# Redesigning a nanobody against a dodecin domain-containing protein, one substitution at a time

The target is a bacterial dodecin domain-containing protein, and the binder is a nanobody. Each is numbered sequentially along the chain shown.

Target: MSPTSNRSRHLEVVAQSKRGMIDAVRQALLGAHRRLGSLDCCEAELLSQIVRKGRTRSYEITLSVTQRPLRQTHGS

Starting nanobody: QVQLVEYGGGSVQAGGYLRLSCVASGSTSSIYVMGWYRQAPGKERELVASIFSSGYINYADSVKGRFTISRDNAKNTVYLQMNSLKPEDTAVYYCAAVSLSSLDEIYWGQGTQVTVSS

In silico complex, binder last:
């Protein structure tokens, strides 16, 4: 629990999709949204993408999501 | 609430070039990632390139070094410069976007045909 952090928050979110890589990104962003409540101050970086070949193809995305604080408190 | 329209498709000889554009309209300020997919006859739709709002760019291995995605935020437009085209690049090219304001769907354009003859 880190309710008072004034520093950038960093999350890694993993998601999978059978529909495609952009859908995997969407699913990862949904996960990040649930954790952070808002993505307005967030940037995402693609850490990995994997195509898994089984009975059906699936796409796995790992995003590094960084939430920048809107405003730092004094001295932080 | 986002509409995407692709432009720039056509027919070229192998070794040629084309530039596609995807113009976004509507609630575009929340677009987080845009990308290009393509679908050749009898094949599944596959990712070609994507660009995140941060500027991060991802390419399929098959197009690295030949295709370049770029963005003009003032025009809400994403471009795909396709150089050194090969017959296997023949496909319908689709623009796609994910918006932070509507994470319940992916927005798609109607597609533009690219045909590369040998």
């Amino acid at each position: 629990m880190s309710p008072t952090s004034n520093r950038s928050r960093h999350l890694e979110v993993v998601a999978q999709s059978k529909r495609g890589m952009i859908d995997a990104v969407r699913q990862a962003l949904l996960g990040a949204h649930r954790r952070l409540g808002s993505l307005d101050c967030c940037e995402a970086e693609l850490l990995s993408q994997i195509v898994r070949k089984g009975r059906t193809r699936s796409y796995e995305i790992t995003l590094s999501v960084t939430q920048r604080p809107l405003r730092q408190t004094h001295g932080s | 609430q986002v509409q995407l329209v692709e432009y720039g498709g056509g027919s070229v000889q192998a070794g040629g070039y084309l530039r596609l554009s995807c113009v976004a309209s509507g609630s575009t300020s929340s677009i987080y990632v845009m990308g290009w997919y393509r679908q050749a006859p009898g094949k599944e739709r596959e990712l070609v390139a994507s660009i995140f709002s941060s500027g991060y760019i991802n390419y399929a291995d098959s197009v690295k070094g030949r295709f370049t995605i770029s963005r003009d935020n003032a025009k809400n437009t994403v471009y795909l410069q396709m150089n050194s085209l090969k017959p296997e690049d023949t496909a319908v090219y689709y623009c796609a976007a994910v918006s932070l304001s509507s994470l319940d769907e992916i927005y798609w354009g109607q597609g533009t045909q690219v045909t590369v003859s040998s």

Every structure and every outcome below was computed rather than measured, so any of them could be wrong.

## p.Leu100Thr

The first variant changed Leu100, in the nanobody's third binding loop (CDR3), to threonine. This swaps a greasy side chain for a smaller one with a hydroxyl. The starting design was the current lead, and its position on the target was not modelled reliably, so Leu100's contacts could not be read.

The predicted binding was about the same, and the starting design stayed in the lead. The variant was not placed reliably either, so the contacts offer no explanation.

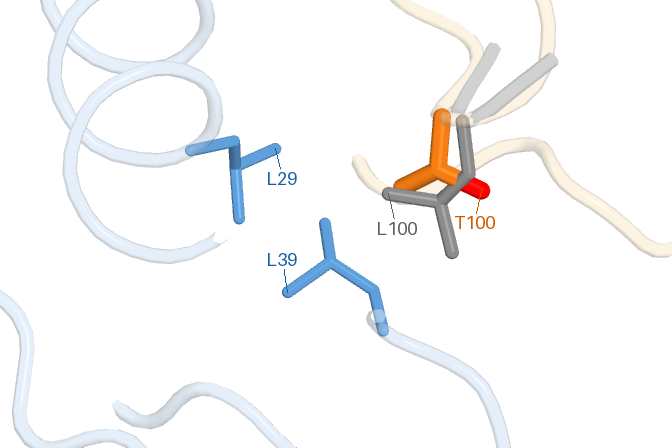
Close-up of p.Leu100Thr, with the old side chain in gray, the new one in orange and the target's Leu29 and Leu39 in blue. Dashes in these pictures mark polar contacts in a single prediction; the text follows the consensus of the predictions, so the two can differ.

## p.Tyr59Leu

Tyr59 lies at the end of CDR2, the second binding loop. Leucine keeps some greasy bulk there but removes the aromatic ring and the hydroxyl. What Tyr59 touched was again unknown.

The substitution is predicted to leave binding essentially unchanged, so the lead did not move. With no dependable placement for Leu59, the cause stays open.

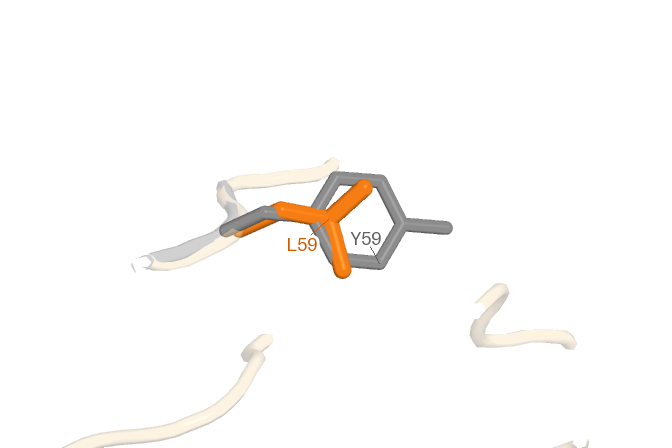
Close-up of p.Tyr59Leu, with the old binder laid onto the new pose and no target residue close enough to be drawn.

## p.Tyr32Ile

Tyr32 sits in CDR1, the first binding loop. Isoleucine replaces its polar-tipped ring with a branched, purely greasy side chain. Tyr32 had no contacts that could be trusted in the current lead.

No real change in the modelled interaction followed, and the starting design was kept. Ile32 could not be placed with confidence, so its effect on the interface is unclear.

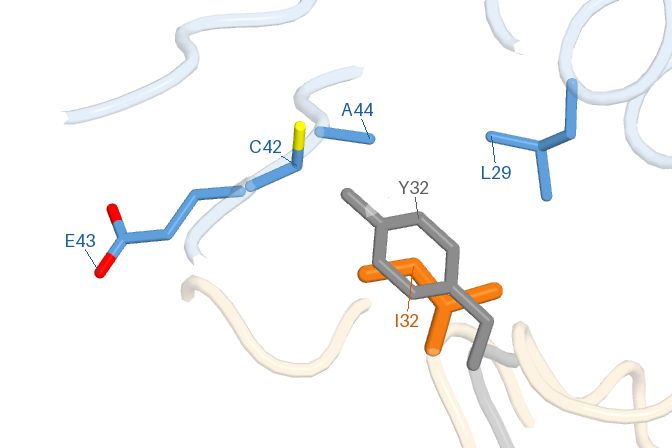
Close-up of p.Tyr32Ile, with the target's Leu29, Cys42, Glu43 and Ala44.

## p.Tyr56Lys

In CDR2, Tyr56 was exchanged for lysine, trading an aromatic ring for a long, positively charged chain. The old residue's partners were still uncertain.

Predicted binding held level, and the current lead remained in place. A positive charge might suit an acidic neighbor, but the model gave no reliable contact to support that.

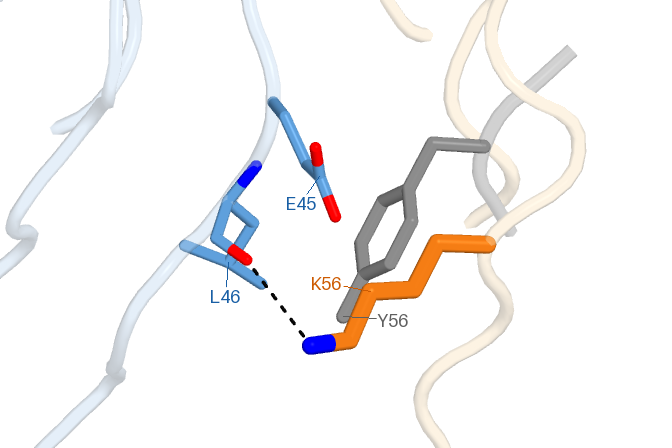
Close-up of p.Tyr56Lys, with the target's Glu45 and Leu46.

## p.Tyr32Phe

This variant returned to position 32 in CDR1. Phenylalanine keeps tyrosine's ring and drops only the hydroxyl. As before, Tyr32's own contacts could not be read.

The outcome was a near tie, so the starting design carried on. This time the new side chain had a readable position, resting against the target's Val25, Leu29, Ala44 and Leu63. A greasy ring plausibly suits those greasy neighbors, yet the contacts brought no predicted gain.

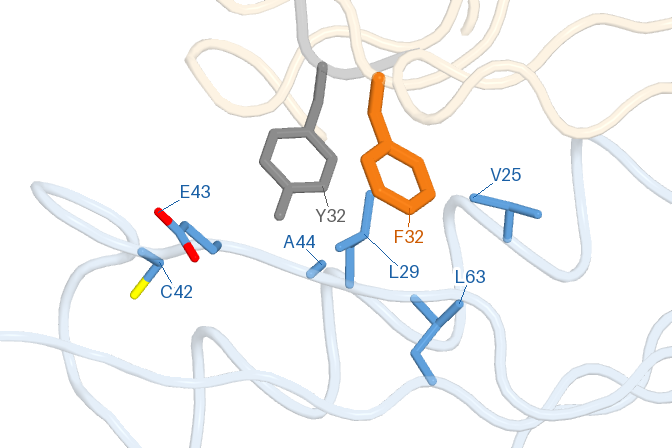
Close-up of p.Tyr32Phe, with the target's Val25, Leu29, Cys42, Glu43, Ala44 and Leu63.

## p.Asp104Glu

Asp104 is in CDR3. Glutamate preserves its negative charge on a slightly longer side chain. Asp104's role at the interface was not resolved.

The modelled interaction was neither clearly stronger nor clearly weaker, and the lead was unchanged. The charge was the same before and after, which may be why little happened, though the uncertain placement leaves this open.

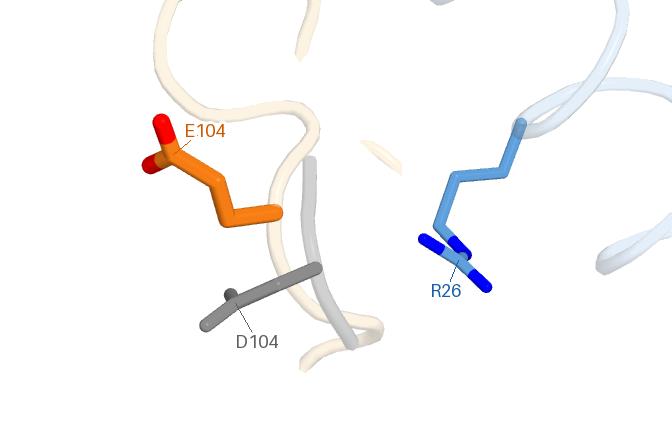
Close-up of p.Asp104Glu, with the target's Arg26.

## p.Tyr32Val and p.Ile106Val

Two substitutions were made together: Tyr32 in CDR1 became valine, and Ile106, near the end of CDR3, also became valine. Both put a compact, greasy side chain in place of a larger one. Neither old residue had dependable contacts.

The pair is predicted to stabilize the complex, a plain gain, and this variant became the current lead. Val32 now sat against the target's Leu29, and Val106 against Ile22 and Asp23. Compact greasy side chains probably fit this largely greasy helical surface, but the two changes were never separated, so neither can take the credit.

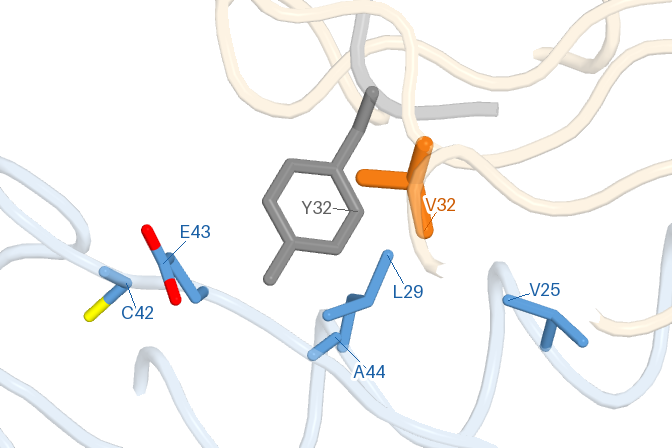
Close-up of p.Tyr32Val, from the variant that also carries p.Ile106Val, with the target's Val25, Leu29, Cys42, Glu43 and Ala44.

## p.Val98Trp

Val98, at the start of CDR3, lay against the target's Ile22 and Arg26. Tryptophan puts a much larger aromatic side chain in the same place.

The substitution is predicted to destabilize the complex by a large margin, and the lead was retained. The model no longer placed the binder reliably. Tryptophan's bulk is the likely problem where a small valine had fitted.

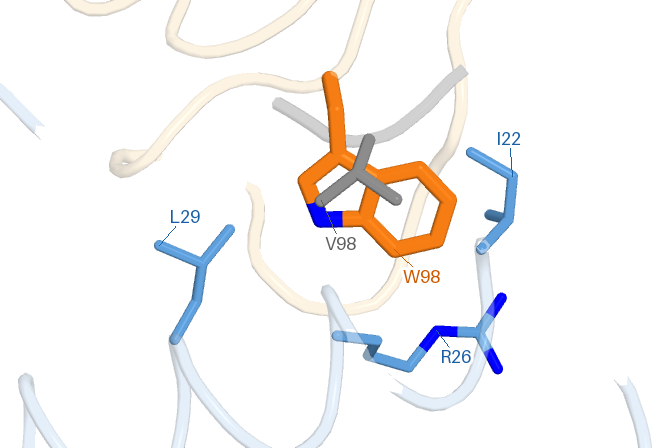
Close-up of p.Val98Trp, with the target's Ile22, Arg26 and Leu29.

## p.Ser53Asn

Ser53, in CDR2, made only light contact with the target's Ala44. Asparagine is longer and carries an amide, which can both donate and accept hydrogen bonds.

A large predicted gain followed, and this variant took over as the current lead. The Asn53 side chain hydrogen-bonded to the backbone of the target's Cys42 and Ala44 and lay along Glu43. Nearby, Ser54 gained a hydrogen bond to Ala44's backbone, Phe52 met Ala44, and Tyr56 met Glu45. Val33 lost its contact with Ile22, and Leu100 its contact with Cys42. The likely reason for the gain is that the longer polar side chain could reach the strand's backbone.

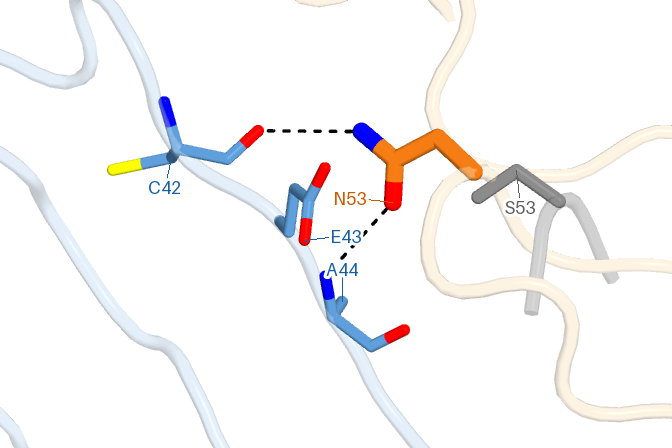
Close-up of p.Ser53Asn, with the target's Cys42, Glu43 and Ala44.

## p.Ser54Tyr and p.Glu105Asp

This variant combined a CDR2 change, Ser54 to tyrosine, with a CDR3 change, Glu105 to aspartate. Ser54's side chain hydrogen-bonded to the backbone of the target's Ala44, while Glu105 only brushed Arg26.

Together they are predicted to diminish binding severely, and the lead stood. Tyr54 lay against Glu45 and bonded to Leu46's backbone instead. Asp105 formed a salt bridge with the target's Arg19 but came close to Asp23, which has the same charge. Asn53 lost its bond to Cys42 and its contact with Glu43, and Phe52 left Ala44. Tyrosine's bulk may have disturbed the neighboring CDR2 contacts, but the pair does not show which substitution did the harm.

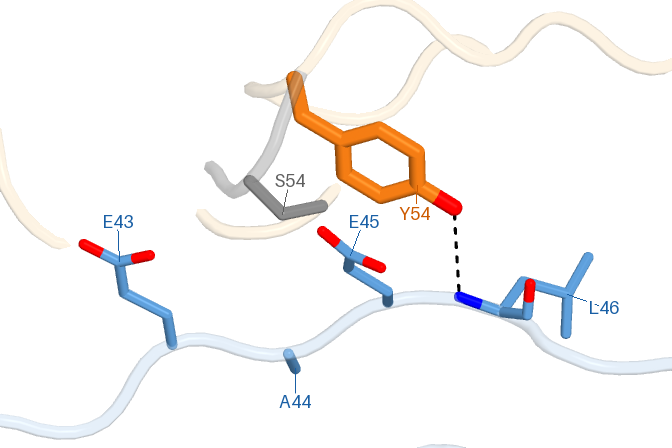
Close-up of p.Ser54Tyr, from the variant that also carries p.Glu105Asp, with the target's Glu43, Ala44, Glu45 and Leu46.

## p.Leu100Thr, in the newer background

The swap from the first variant was repeated in the improved nanobody. Here the CDR3 residue Leu100 had readable contacts, lying against the target's Leu29 and Leu39.

The modelled interaction got plainly stronger, and this variant became the current lead. Thr100 kept its contact with Leu39 but not the one with Leu29. Fewer greasy contacts do not explain a gain, so the reason remains open.

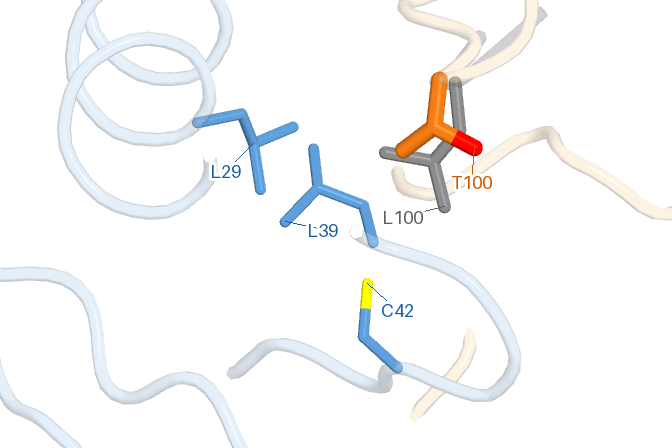
Close-up of p.Leu100Thr in the newer background, with the target's Leu29, Leu39 and Cys42.

## p.Leu103Trp

Leu103, in CDR3, lay against the target's Arg26, Leu29 and Leu30, and its own backbone hydrogen-bonded to Arg26. Tryptophan offers a broader, aromatic surface.

Binding is predicted to drop sharply, so the lead was kept. Trp103 did reach Leu29, Leu30, His33 and Leu39, but both contacts with Arg26 were gone. The side chain of Tyr37, a framework residue outside the loops, now bonded to the backbone of Arg19 rather than to that of Met21 and Ile22. Val32 moved from Leu29 to Val25, and Val33 gained Ile22. The larger ring probably forced this rearrangement.

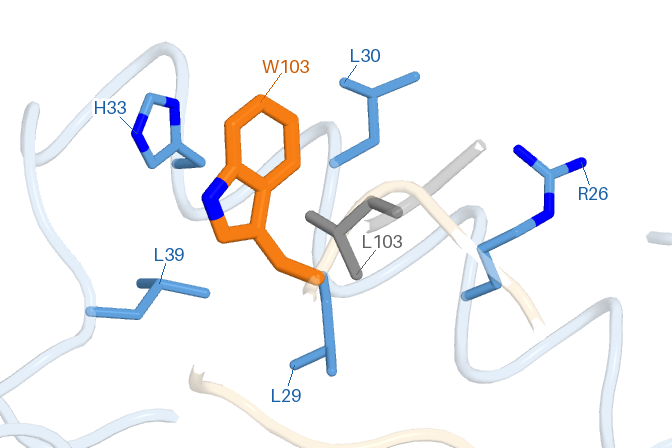
Close-up of p.Leu103Trp, with the target's Arg26, Leu29, Leu30, His33 and Leu39.

## p.Ser50Leu

Ser50, where CDR2 begins, lightly touched the target's Met21. Leucine is larger and greasy.

The prediction showed no meaningful difference, and the current lead stayed. Leu50 settled against Ile22, and Val33 reached Ile22 too. In exchange, Leu47 lost Ile22, Phe52 lost Met21, and Leu103 lost its side-chain contact with Arg26. The new greasy contacts may simply have been offset by those losses.

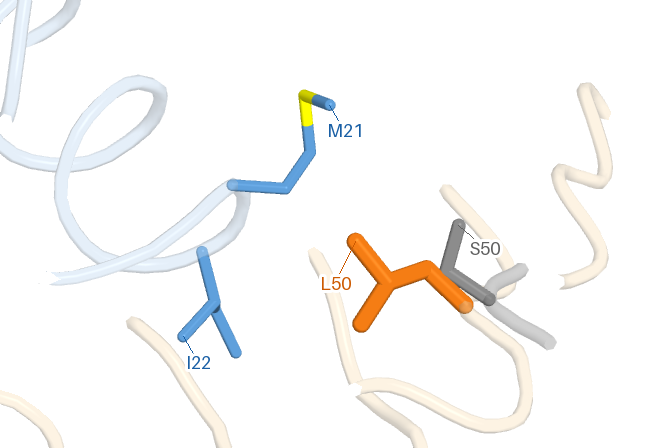
Close-up of p.Ser50Leu, with the target's Met21 and Ile22.

## p.Tyr56Leu and p.Asn58Phe

Two CDR2 residues changed at once. Tyr56, which lay against the target's Glu45 and Leu46, became leucine. Asn58, in slight contact with Met21, Leu46 and Gln49, became phenylalanine.

The double variant is expected to bind far more weakly, and it was not carried forward. Leu56 kept both of its neighbors, and Phe58 lay against Gln49. Elsewhere, Tyr37 lost its bond to Met21's backbone, Glu44 its salt bridge with Arg57, and Leu47 its contact with Ile22, while Val33 gained Ile22. A bulky ring at position 58 may have shifted the framework, but the two changes were not tested apart.

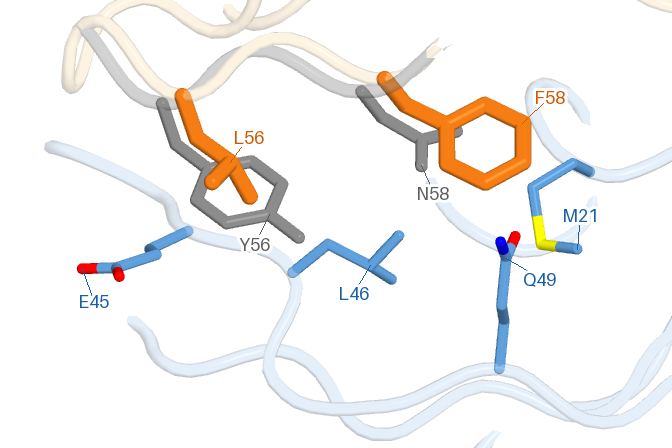
Close-up of p.Tyr56Leu and p.Asn58Phe, with the target's Met21, Glu45, Leu46 and Gln49.

## p.Glu105Asn

Glu105, in CDR3, only grazed the target's Arg26. Asparagine is shorter and polar but has no charge.

Computed binding barely differed, leaving the lead as it was. Asn105 touched Arg26 just as lightly, and the backbone of Asp104 gained a hydrogen bond to Arg26. The lost negative charge probably mattered little because the original contact was so slight.

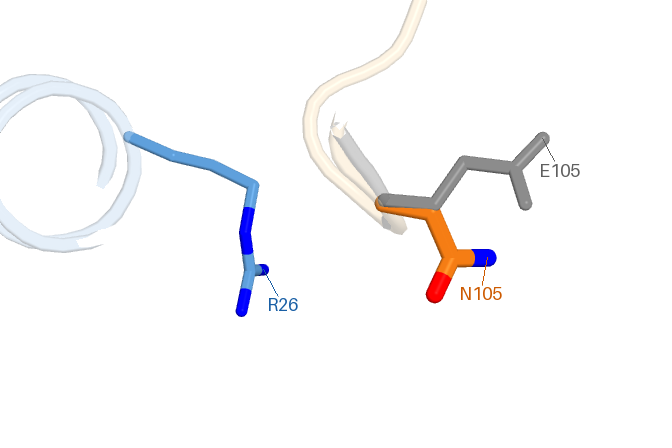
Close-up of p.Glu105Asn, with the target's Arg26.

## p.Ser102Asn

Ser102, also in CDR3, had no lasting contact with the target. Asparagine is polar too, but larger.

The predicted strength was much the same, and the lead went on unchanged. Asn102 found no stable partner either, which fits the small effect. Glu44's salt bridge with Arg57 and Leu103's side-chain contact with Arg26 both disappeared, without a clear predicted cost.

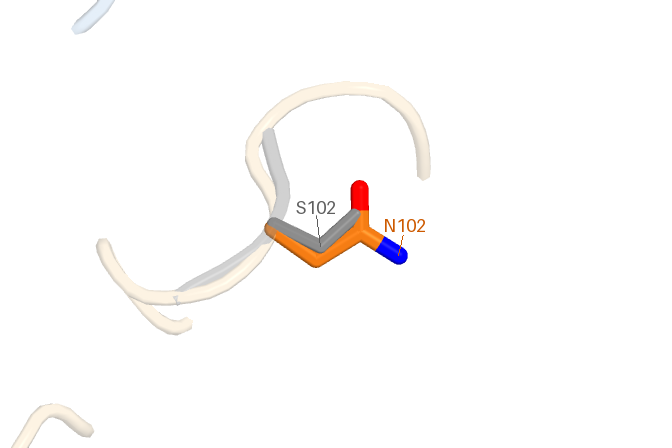
Close-up of p.Ser102Asn, with no target residue close enough to be drawn.

## p.Val33Ala

Val33, in CDR1, lay against the target's Val25. Alanine is also nonpolar, but smaller.

A plain predicted loss resulted, and the lead held. Ala33 made only glancing contact with Ile22 and Val25. Tyr37 lost its bond to Met21's backbone, Leu47 lost Ile22, and Phe52 lost Met21. The smaller side chain probably filled this greasy spot less well.

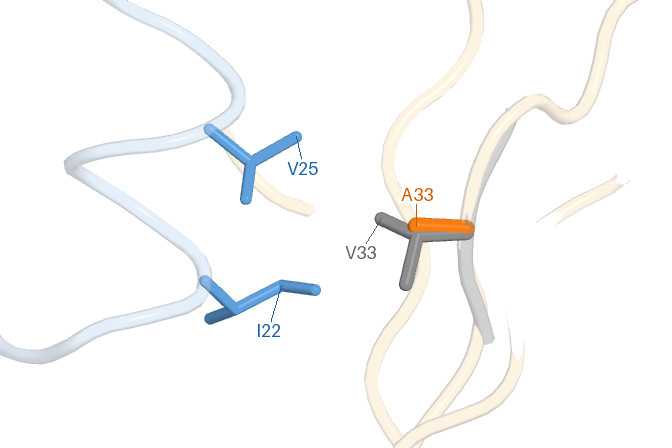
Close-up of p.Val33Ala, with the target's Ile22 and Val25.

## p.Leu103Ala

Position 103 in CDR3 was tested again, this time with a side chain much smaller than leucine. Leu103 still had its contacts with the target's Arg26, Leu29 and Leu30, along with its backbone bond to Arg26.

The complex is predicted to be strongly destabilized, so this variant was set aside. Ala103 touched only Leu29, and the backbone bond to Arg26 was lost. So were Tyr37's bonds to the backbone of Met21 and Ile22, and Asn53's bond to that of Cys42. Alanine is probably too small to hold the loop in place here.

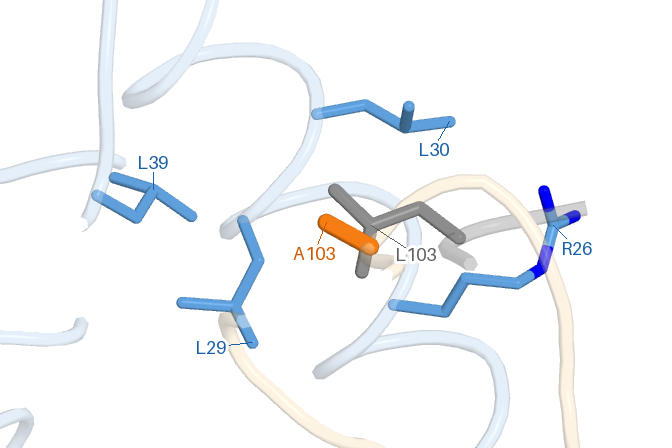
Close-up of p.Leu103Ala, with the target's Arg26, Leu29, Leu30 and Leu39.

## The best design

The best design overall was the current lead from the second p.Leu100Thr variant. It carries p.Tyr32Val, p.Ser53Asn, p.Leu100Thr and p.Ile106Val, and is predicted to bind far more strongly than the starting nanobody, with a confidently modelled interface.

Final nanobody: QVQLVEYGGGSVQAGGYLRLSCVASGSTSSIVVMGWYRQAPGKERELVASIFNSGYINYADSVKGRFTISRDNAKNTVYLQMNSLKPEDTAVYYCAAVSTSSLDEVYWGQGTQVTVSS

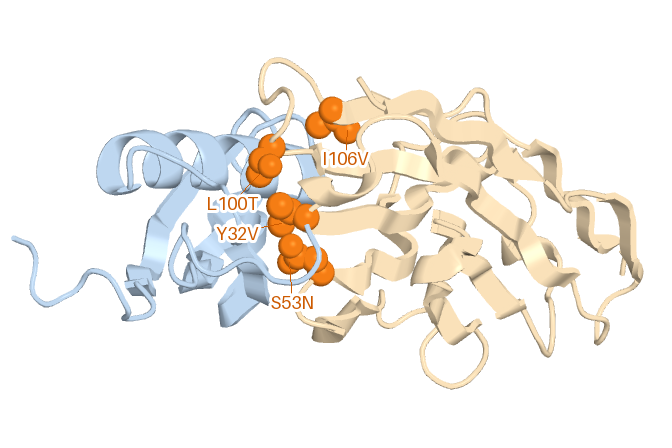
The whole final complex, with the target in pale blue, the binder in pale orange and the side chains that differ from the start as orange spheres.

## What this target wants from a binder

The predictions favor a mostly greasy nanobody surface against the target's helices, joined to polar CDR2 side chains that reach the backbone of its strand.

On the helical side, position 103 carries much of the interface. Leucine is favored there, since both the larger tryptophan and the smaller alanine were predicted to be far worse. Valine is favored over alanine at 33, and over tryptophan at 98. Valines at 32 and 106 came with a gain, but only as a pair. In the framework, Tyr37 bonds to the backbone of Met21 and Ile22, and Leu47 adds greasy contact with the same two residues.

On the strand side, asparagine at 53 has the clearest support, bonding to the backbone of Cys42 and Ala44. Serine at 54 adds a bond to Ala44, and Phe52 and Tyr56 supply nonpolar and aromatic contact. Tyrosine at 54 and phenylalanine at 58 are best treated with caution, though each was tested only alongside another change.

Threonine at 100 is favored in the improved background, for reasons the contacts do not reveal. Positions 50, 102 and 105 tolerated the single changes tried, so they look like poor places to seek large gains. Above all, the predictions advise against oversized rings at 98 and 103, and against trimming 33 or 103 to alanine.